# Substitutions in a nanobody against a TonB-dependent receptor-like protein

The target was a TonB-dependent receptor-like beta-barrel domain-containing protein from Siphonobacter sp. BAB-5385, possibly one domain of it.

Target sequence: MGFDQDLNRKWSLNSRILYARFSYRSFAPSQGFALVQDAKFHLGKLSVTGRLAYFHTNDYDSRIYVYESDVLAAFSIPAYADVGWRSYLLVHYGFSKRWDGWLRLSRTQLLNQPTVGSGFDEIPYPYRTDVKVQLRYRW

Starting nanobody (VHH, 116 residues): EVKLVESGGGLVQPGGSLRLSCAASGSDFTFIAMGWYRQTPGKQRDLVADINIQGTIYYGDSVKGRFTISRDNTKNTVYLQMNSLKPEDTAVYYCYGLLFNYEYYWGQGTQVTVSS

Predicted structure:
């Protein structure tokens, strides 16, 4: 019995240009764009999803909500605003018939702001890195 | 056709509270974000707060700690609890909703006046 060495990797690439325009009545207009590059890789029990995005908005009014892949029980639709980079890596692995798990690393780096977030969630640095781990047991 | 209807505005004394509501009617759509802008005559608009479909919140600096936004996704309704109101909060408050296709929908506005 040999090891299965089928290297027919499945790659999926997706490139997007997103544009947002805020305009209403006498409000000062605002606009922004984002360049989003996604890549997905599947091989056997391993799935990897990656994103690198550059965003540039005049202010928060032209923020761009972008769907992101997340661990099984969650999805996210963060707002990309101001000027910076957003990246994440999501790894899913089936350990056995009953166990699988996810690891997600994500980072937001702002180029034109001293802080990330607002209110009680404000980070006093121009970057934020997050890590999520999830395990699932199926009986 | 989607319509947004605000309610809860009015006149209140400094230090008082008001609760604004904004409901979408006639809609099978879900908004990815809902929120509030305000406009004082002669000034630029001011983003008061918004909340996305997952509950992530943004507050404008002038209202954080005093205002609380929430939403009911099953009713396409957004709420703004405004506490410790100041004369500077006097404005027309506009509700908005944003669809996944990046279209904005706006209410007609509701007047909030904070005066002794």

The site consisted mostly of target loops. Binder framework residues Y37, R45 and W106 lay against target F22 and F27, and binder R45 formed a salt bridge with target D61. Binder D50 and Y96 met target R63, side chains from CDR1 and CDR3 gathered around target Y65, and CDR2 reached target Y60 and F75 to I77. Numbering is sequential along each chain and follows no antibody scheme.

All structures and binding outcomes here were computed, and none was measured. Each mutant was built on and compared with the working design, meaning the best one up to that point.

## F29L

Under F29L, predicted affinity for the target held steady. Neither phenylalanine nor leucine made a lasting target contact at this CDR1 position, which probably explains the indifference. The starting nanobody remained the working design.

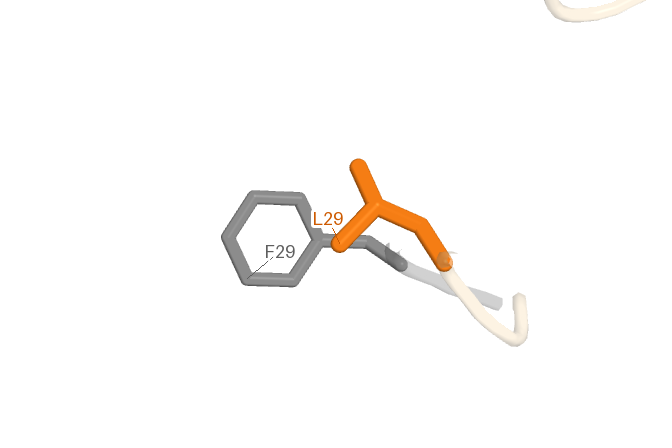
F29L, with no target residue near enough to draw; close-ups show the old side chain in gray, the new one in orange and target residues in blue. Only one of the repeated predictions is pictured each time, with dashes for its possible hydrogen bonds; a bond that most other predictions lack is treated as absent in the text.

## Y96V

Grafting Y96V onto the working design greatly loosened its predicted grip. Binder Y96 in CDR3 had hydrogen-bonded to target R63, and the mutant could not be placed reliably on the target. Valine has neither the reach nor the hydroxyl of tyrosine, so losing that bond is a likely cause, though the ring may also have supported the binder's own structure. Y96 stayed.

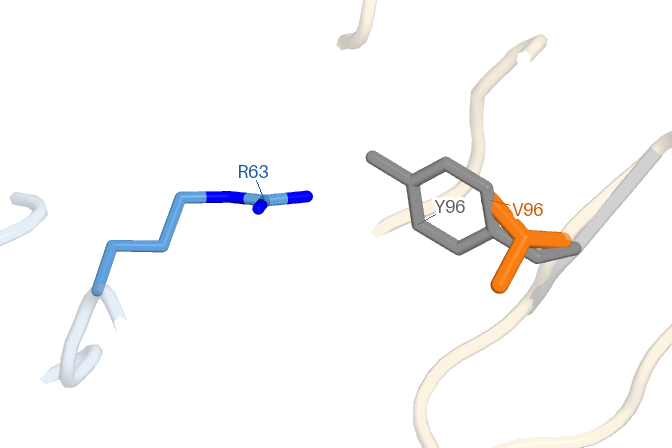
Y96V laid onto the earlier design's pose, beside target R63.

## Y104F

Predicted binding by the Y104F mutant resembled that of the working design. The CDR3 tyrosine had only grazed target R21, D61 and R63, while phenylalanine rested against target F22. Trading marginal polar contacts for aromatic packing apparently came out even, and the substitution was not kept.

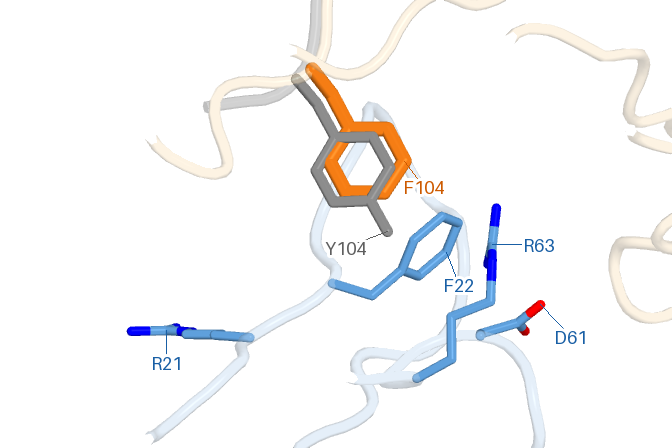
Y104F with target R21, F22, D61 and R63.

## D28T, N52A and Q54N

D28T, N52A and Q54N in the binder produced tighter predicted binding than the working design. Position 28 in CDR1 had no stable target contact before or after. In CDR2, N52 had hydrogen-bonded to the backbone of target I77, whereas alanine just brushed target Y65. Shortening binder Q54 to asparagine preserved packing and a backbone hydrogen bond at target F75, but gave up contacts with target S76 and I77.

These mostly lost contacts do not explain the gain, and no single substitution can be credited. All three entered the working design.

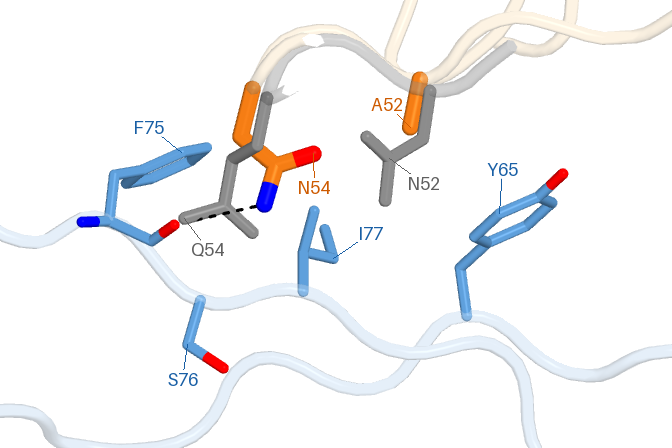
Q54N and N52A with target Y65, F75, S76 and I77.

## A33P and N54E

For A33P with N54E, the prediction was essentially no change in affinity. Proline in CDR1 sat against target Y65 as alanine had. Glutamate still lay against target F75 but lacked the hydrogen bond to its backbone. That bond may have been dispensable, unless proline offset its loss. Neither substitution was carried forward.

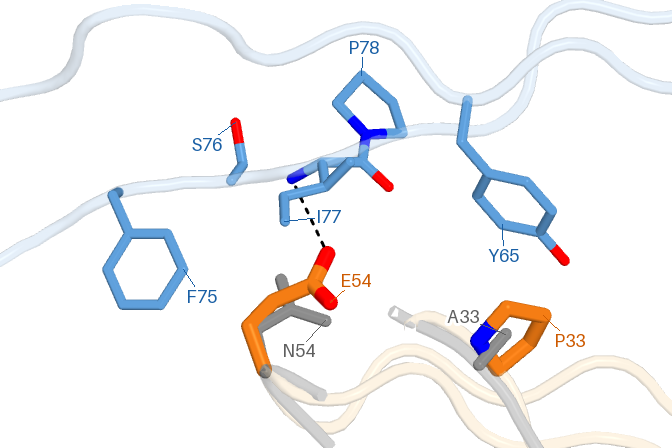
N54E and A33P with target Y65 and F75 to P78.

## D50L, A52Y and N54L

Under D50L, A52Y and N54L, predicted affinity fell sharply. No dependable model of the complex emerged. Binder D50 had formed a salt bridge with target R63 and a hydrogen bond with target Y65, neither of which a leucine side chain can supply. Tyrosine at binder position 52 may also have crowded target Y65, and N54L removed the amide beside target F75. The effects could not be separated, and the set was dropped.

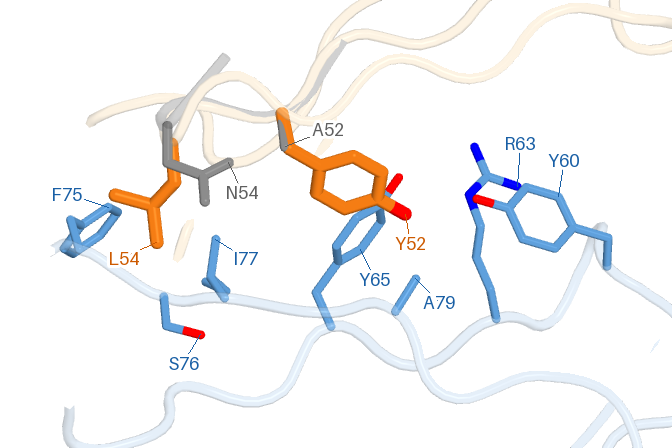
N54L and A52Y laid onto the earlier design's pose, with target residues including R63, Y65, F75 and I77.

## F29L and I57T

Adding F29L and I57T to the working design improved its modelled grip. Neither position held a consistent target contact before or after. Elsewhere, binder Y102 picked up packing against target L18 and I64, and binder Y104 against target F22, while binder R45 stopped packing against target D61.

The benefit seems to have been indirect, perhaps a small change in how the nanobody sat. F29L alone had been neutral, which points toward I57T or the combination, although that comparison used an earlier background. Both substitutions were kept.

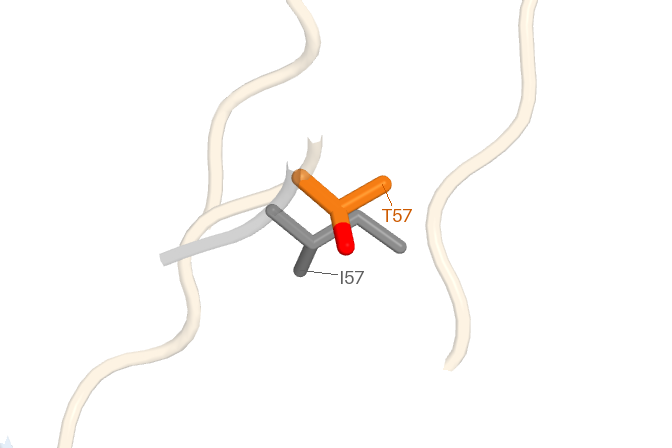
I57T, with no target residue close enough to be drawn.

## N54L

Predicted binding by the N54L mutant trailed that of the working design. Asparagine had rested on target F75, whereas leucine lay against target S76. Farther away, binder Y37 lost a hydrogen bond to target R63, and binder Y102 lost its packing with target L18 and I64. Glutamine, asparagine and glutamate had all been accommodated here, so the position may suit a polar side chain. N54 stayed.

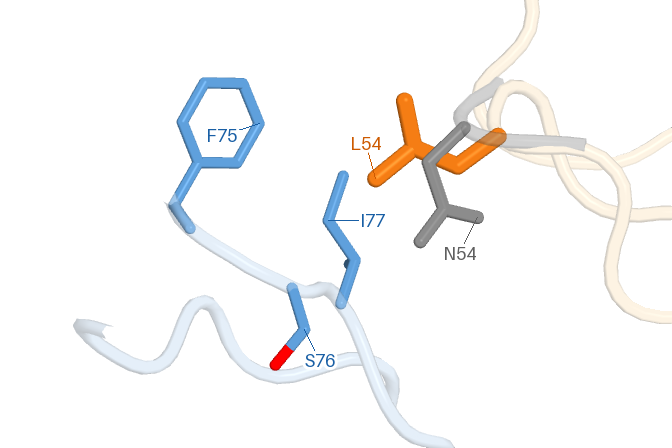
N54L with target F75, S76 and I77.

## I32L, A33G and D50L

I32L, A33G and D50L together produced far looser predicted binding than the working design. The mutant had no convincing placement on the target. Beforehand, binder I32 had touched target Y65 and I77, and binder A33 had touched target Y65. Reshaping one and removing the other's methyl group could have weakened that packing, while D50L again removed the charge facing target R63. None was kept.

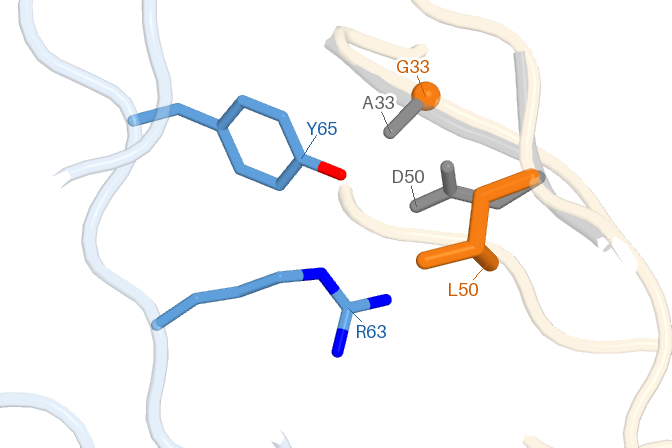
D50L and A33G laid onto the earlier design's pose, with target R63 and Y65.

## Y59T, Y102N and Y104L

The predicted outcome for Y59T, Y102N and Y104L was a loss of affinity. Binder Y102 had packed against target L18 and I64 and hydrogen-bonded to the backbone of target Y65, but asparagine made only glancing contacts. Binder L104 still met target F22, without the tyrosine's bond to the backbone of target D61. Y59T removed a faint contact with target S118, and binder Y37 lost its packing with target F27.

The smaller CDR3 side chains plausibly mattered most, though neither substitution was tried alone. All three tyrosines stayed.

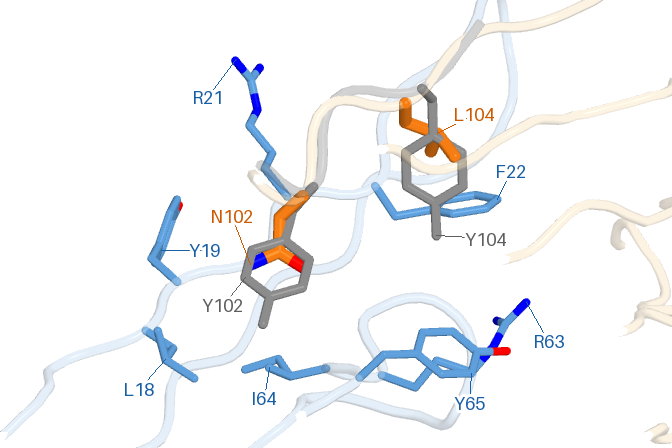
Y102N and Y104L with target residues including L18, F22, I64 and Y65.

## I53L, Y59T and Y96D

Under I53L, Y59T and Y96D, computed affinity dropped steeply. The binding geometry became uncertain. Binder I53 and Y59 had made little or no target contact, whereas Y96 had bonded to target R63. Aspartate might seem a natural partner for arginine, but it is much shorter than tyrosine. A need for reach or ring bulk would fit both this result and Y96V, although the accompanying substitutions may have contributed. The mutant was discarded.

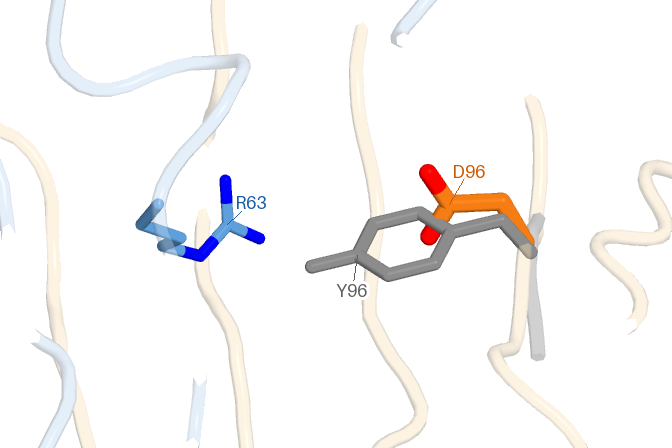
Y96D laid onto the earlier design's pose, beside target R63.

## I53R

Grafting I53R onto the working design severely weakened its predicted hold. Binder I53 had no persistent target contact, so a lost interaction does not explain why the mutant could not be positioned reliably. A long, charged side chain may have been hard to fit near the hydrophobic target residues F75 and I77. I53 was retained.

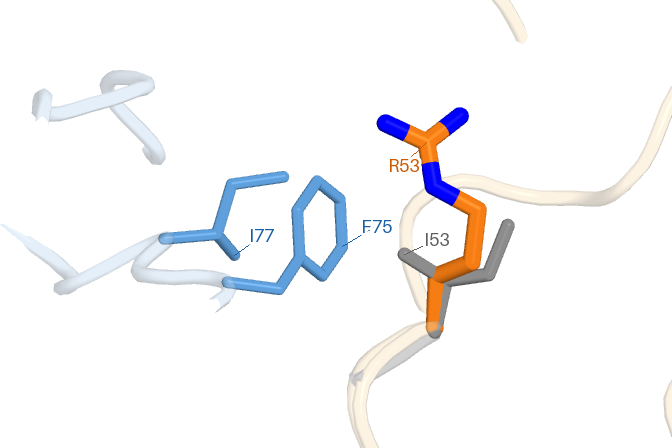
I53R laid onto the earlier design's pose, with target F75 and I77.

## D50Y

Predicted binding by the D50Y mutant fell far behind that of the working design. No well-defined complex was obtained. Tyrosine could not replace the salt bridge to target R63, and its ring probably crowded the space where aspartate had bonded to target Y65. This isolated position 50 as sensitive, and made D50L a stronger suspect in the earlier combinations. D50 stayed.

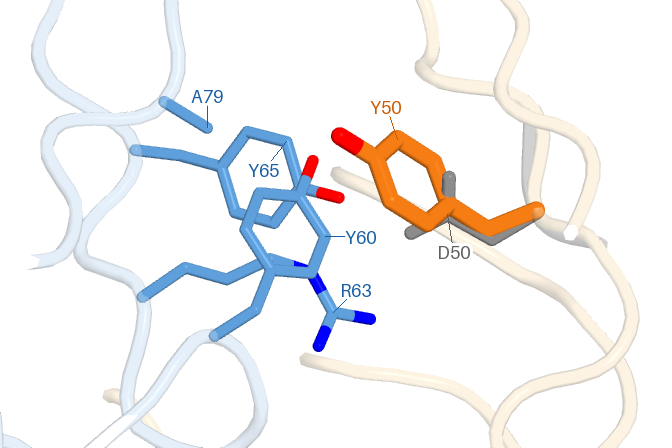
D50Y laid onto the earlier design's pose, with target Y60, R63, Y65 and A79.

## Y58N

Compared with the working design, Y58N produced tighter predicted binding. The CDR2 tyrosine had simply leaned on target Y60. Asparagine kept that packing and added hydrogen bonds to target Y60 and S118, while binder D50 gained packing and a hydrogen bond with target Y60. The compact amide seems to have allowed a closer polar network around that ring. Y58N joined the working design.

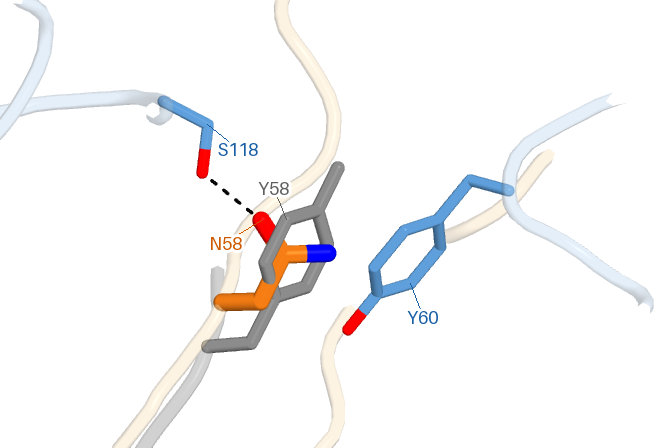
Y58N with target Y60 and S118.

## I53Y

For I53Y, the prediction was a loss of affinity. In the current working design binder I53 lay against target F75, and tyrosine did too, so the contacts leave the decline unexplained. Together with the larger loss from arginine, it suggests that bigger, more polar side chains fit poorly here. The substitution was dropped.

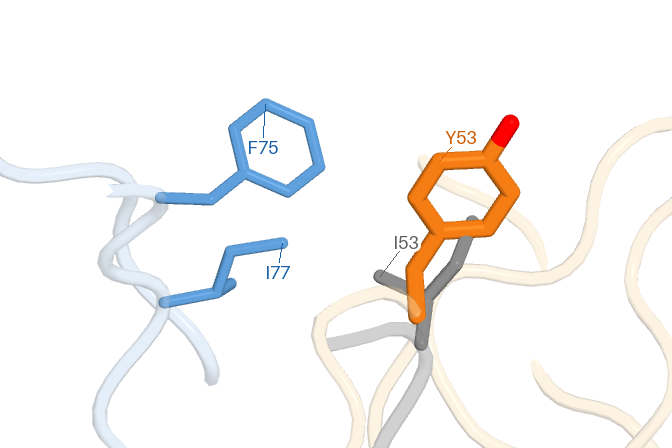
I53Y with target F75 and I77.

## D50M and N58L

Under D50M and N58L, expected affinity went down by a wide margin. The mutant found no trustworthy binding orientation. Binder D50 and N58 had together made polar bonds to target Y60, R63, Y65 and S118. Two hydrophobic replacements would presumably leave those groups short of partners. Neither was kept.

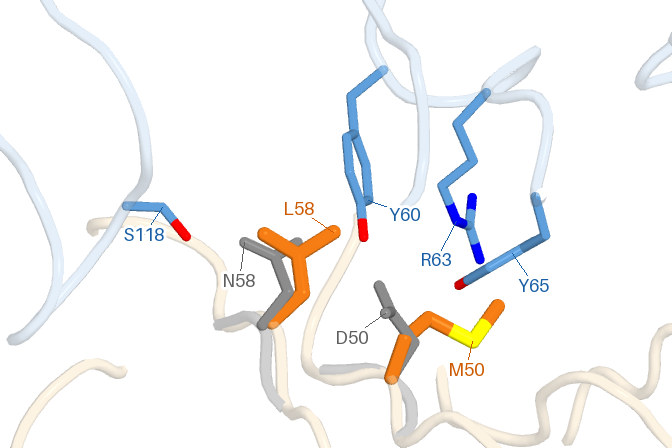
D50M and N58L laid onto the earlier design's pose, with target Y60, R63, Y65 and S118.

## A33Y and F100Y

Adding A33Y and F100Y to the working design greatly loosened its modelled grip. Binder Y33 still met target Y65 and added packing and a backbone hydrogen bond at target I77. Binder position 100 shifted its light contact from target I77 to Y67, and binder R45 and Y102 gained packing with target D61 and Y67, respectively.

However, binder I32 and N54 lost their respective packing with target Y65 and I77, and binder Q44 lost its bond to the backbone of target A28. A large ring at position 33 may have displaced its neighbors where compact proline had not, though F100Y could share the blame. Both were rejected.

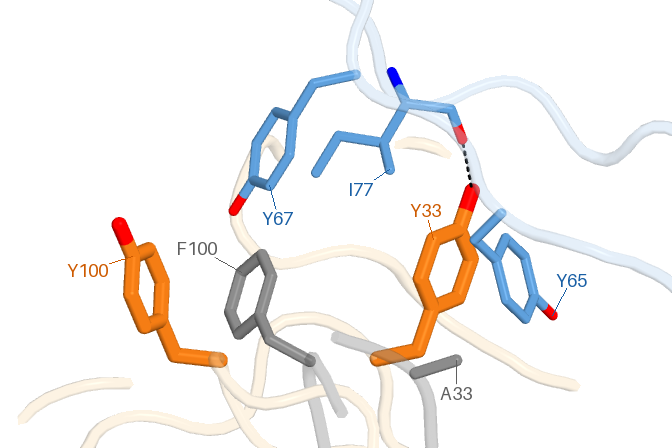
A33Y and F100Y with target Y65, Y67 and I77.

## The final design

The best design overall was the Y58N mutant, which also carried D28T, F29L, N52A, Q54N and I57T. It was predicted to bind far better than the starting nanobody, and its interface was modelled with confidence.

Final sequence: EVKLVESGGGLVQPGGSLRLSCAASGSTLTFIAMGWYRQTPGKQRDLVADIAINGTTNYGDSVKGRFTISRDNTKNTVYLQMNSLKPEDTAVYYCYGLLFNYEYYWGQGTQVTVSS

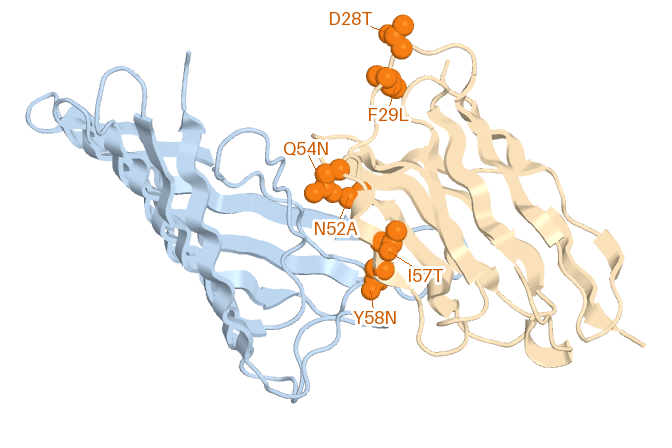
The whole final complex, with the target in pale blue, the binder in pale orange and side chains that differ from the start as orange spheres.

## What the target wants from a binder

The predictions favored a polar center: binder D50 pairing with target R63, binder Y96 reaching the same arginine, and a small amide at binder position 58 bonding to target Y60 and S118.

Around it they favored hydrophobic and aromatic packing. Binder I32, L98 and a compact residue at 33 covered target Y65, while rings at binder positions 102 and 104 met target I64 and F22. Beside target F75, binder I53 and a polar residue at 54 fared best. Framework residues Y37, R45, Y94 and W106 covered the patch formed by target F22, Y24 and F27, with binder R45 also pairing with target D59 and D61, but these framework positions were never varied.

The predictions argued against replacing binder D50 with a hydrophobic or aromatic residue, shortening Y96, enlarging I53 or putting leucine at 54. With less certainty, because the substitutions came in groups, they also disfavored bulk at 33 and smaller side chains at 102 and 104.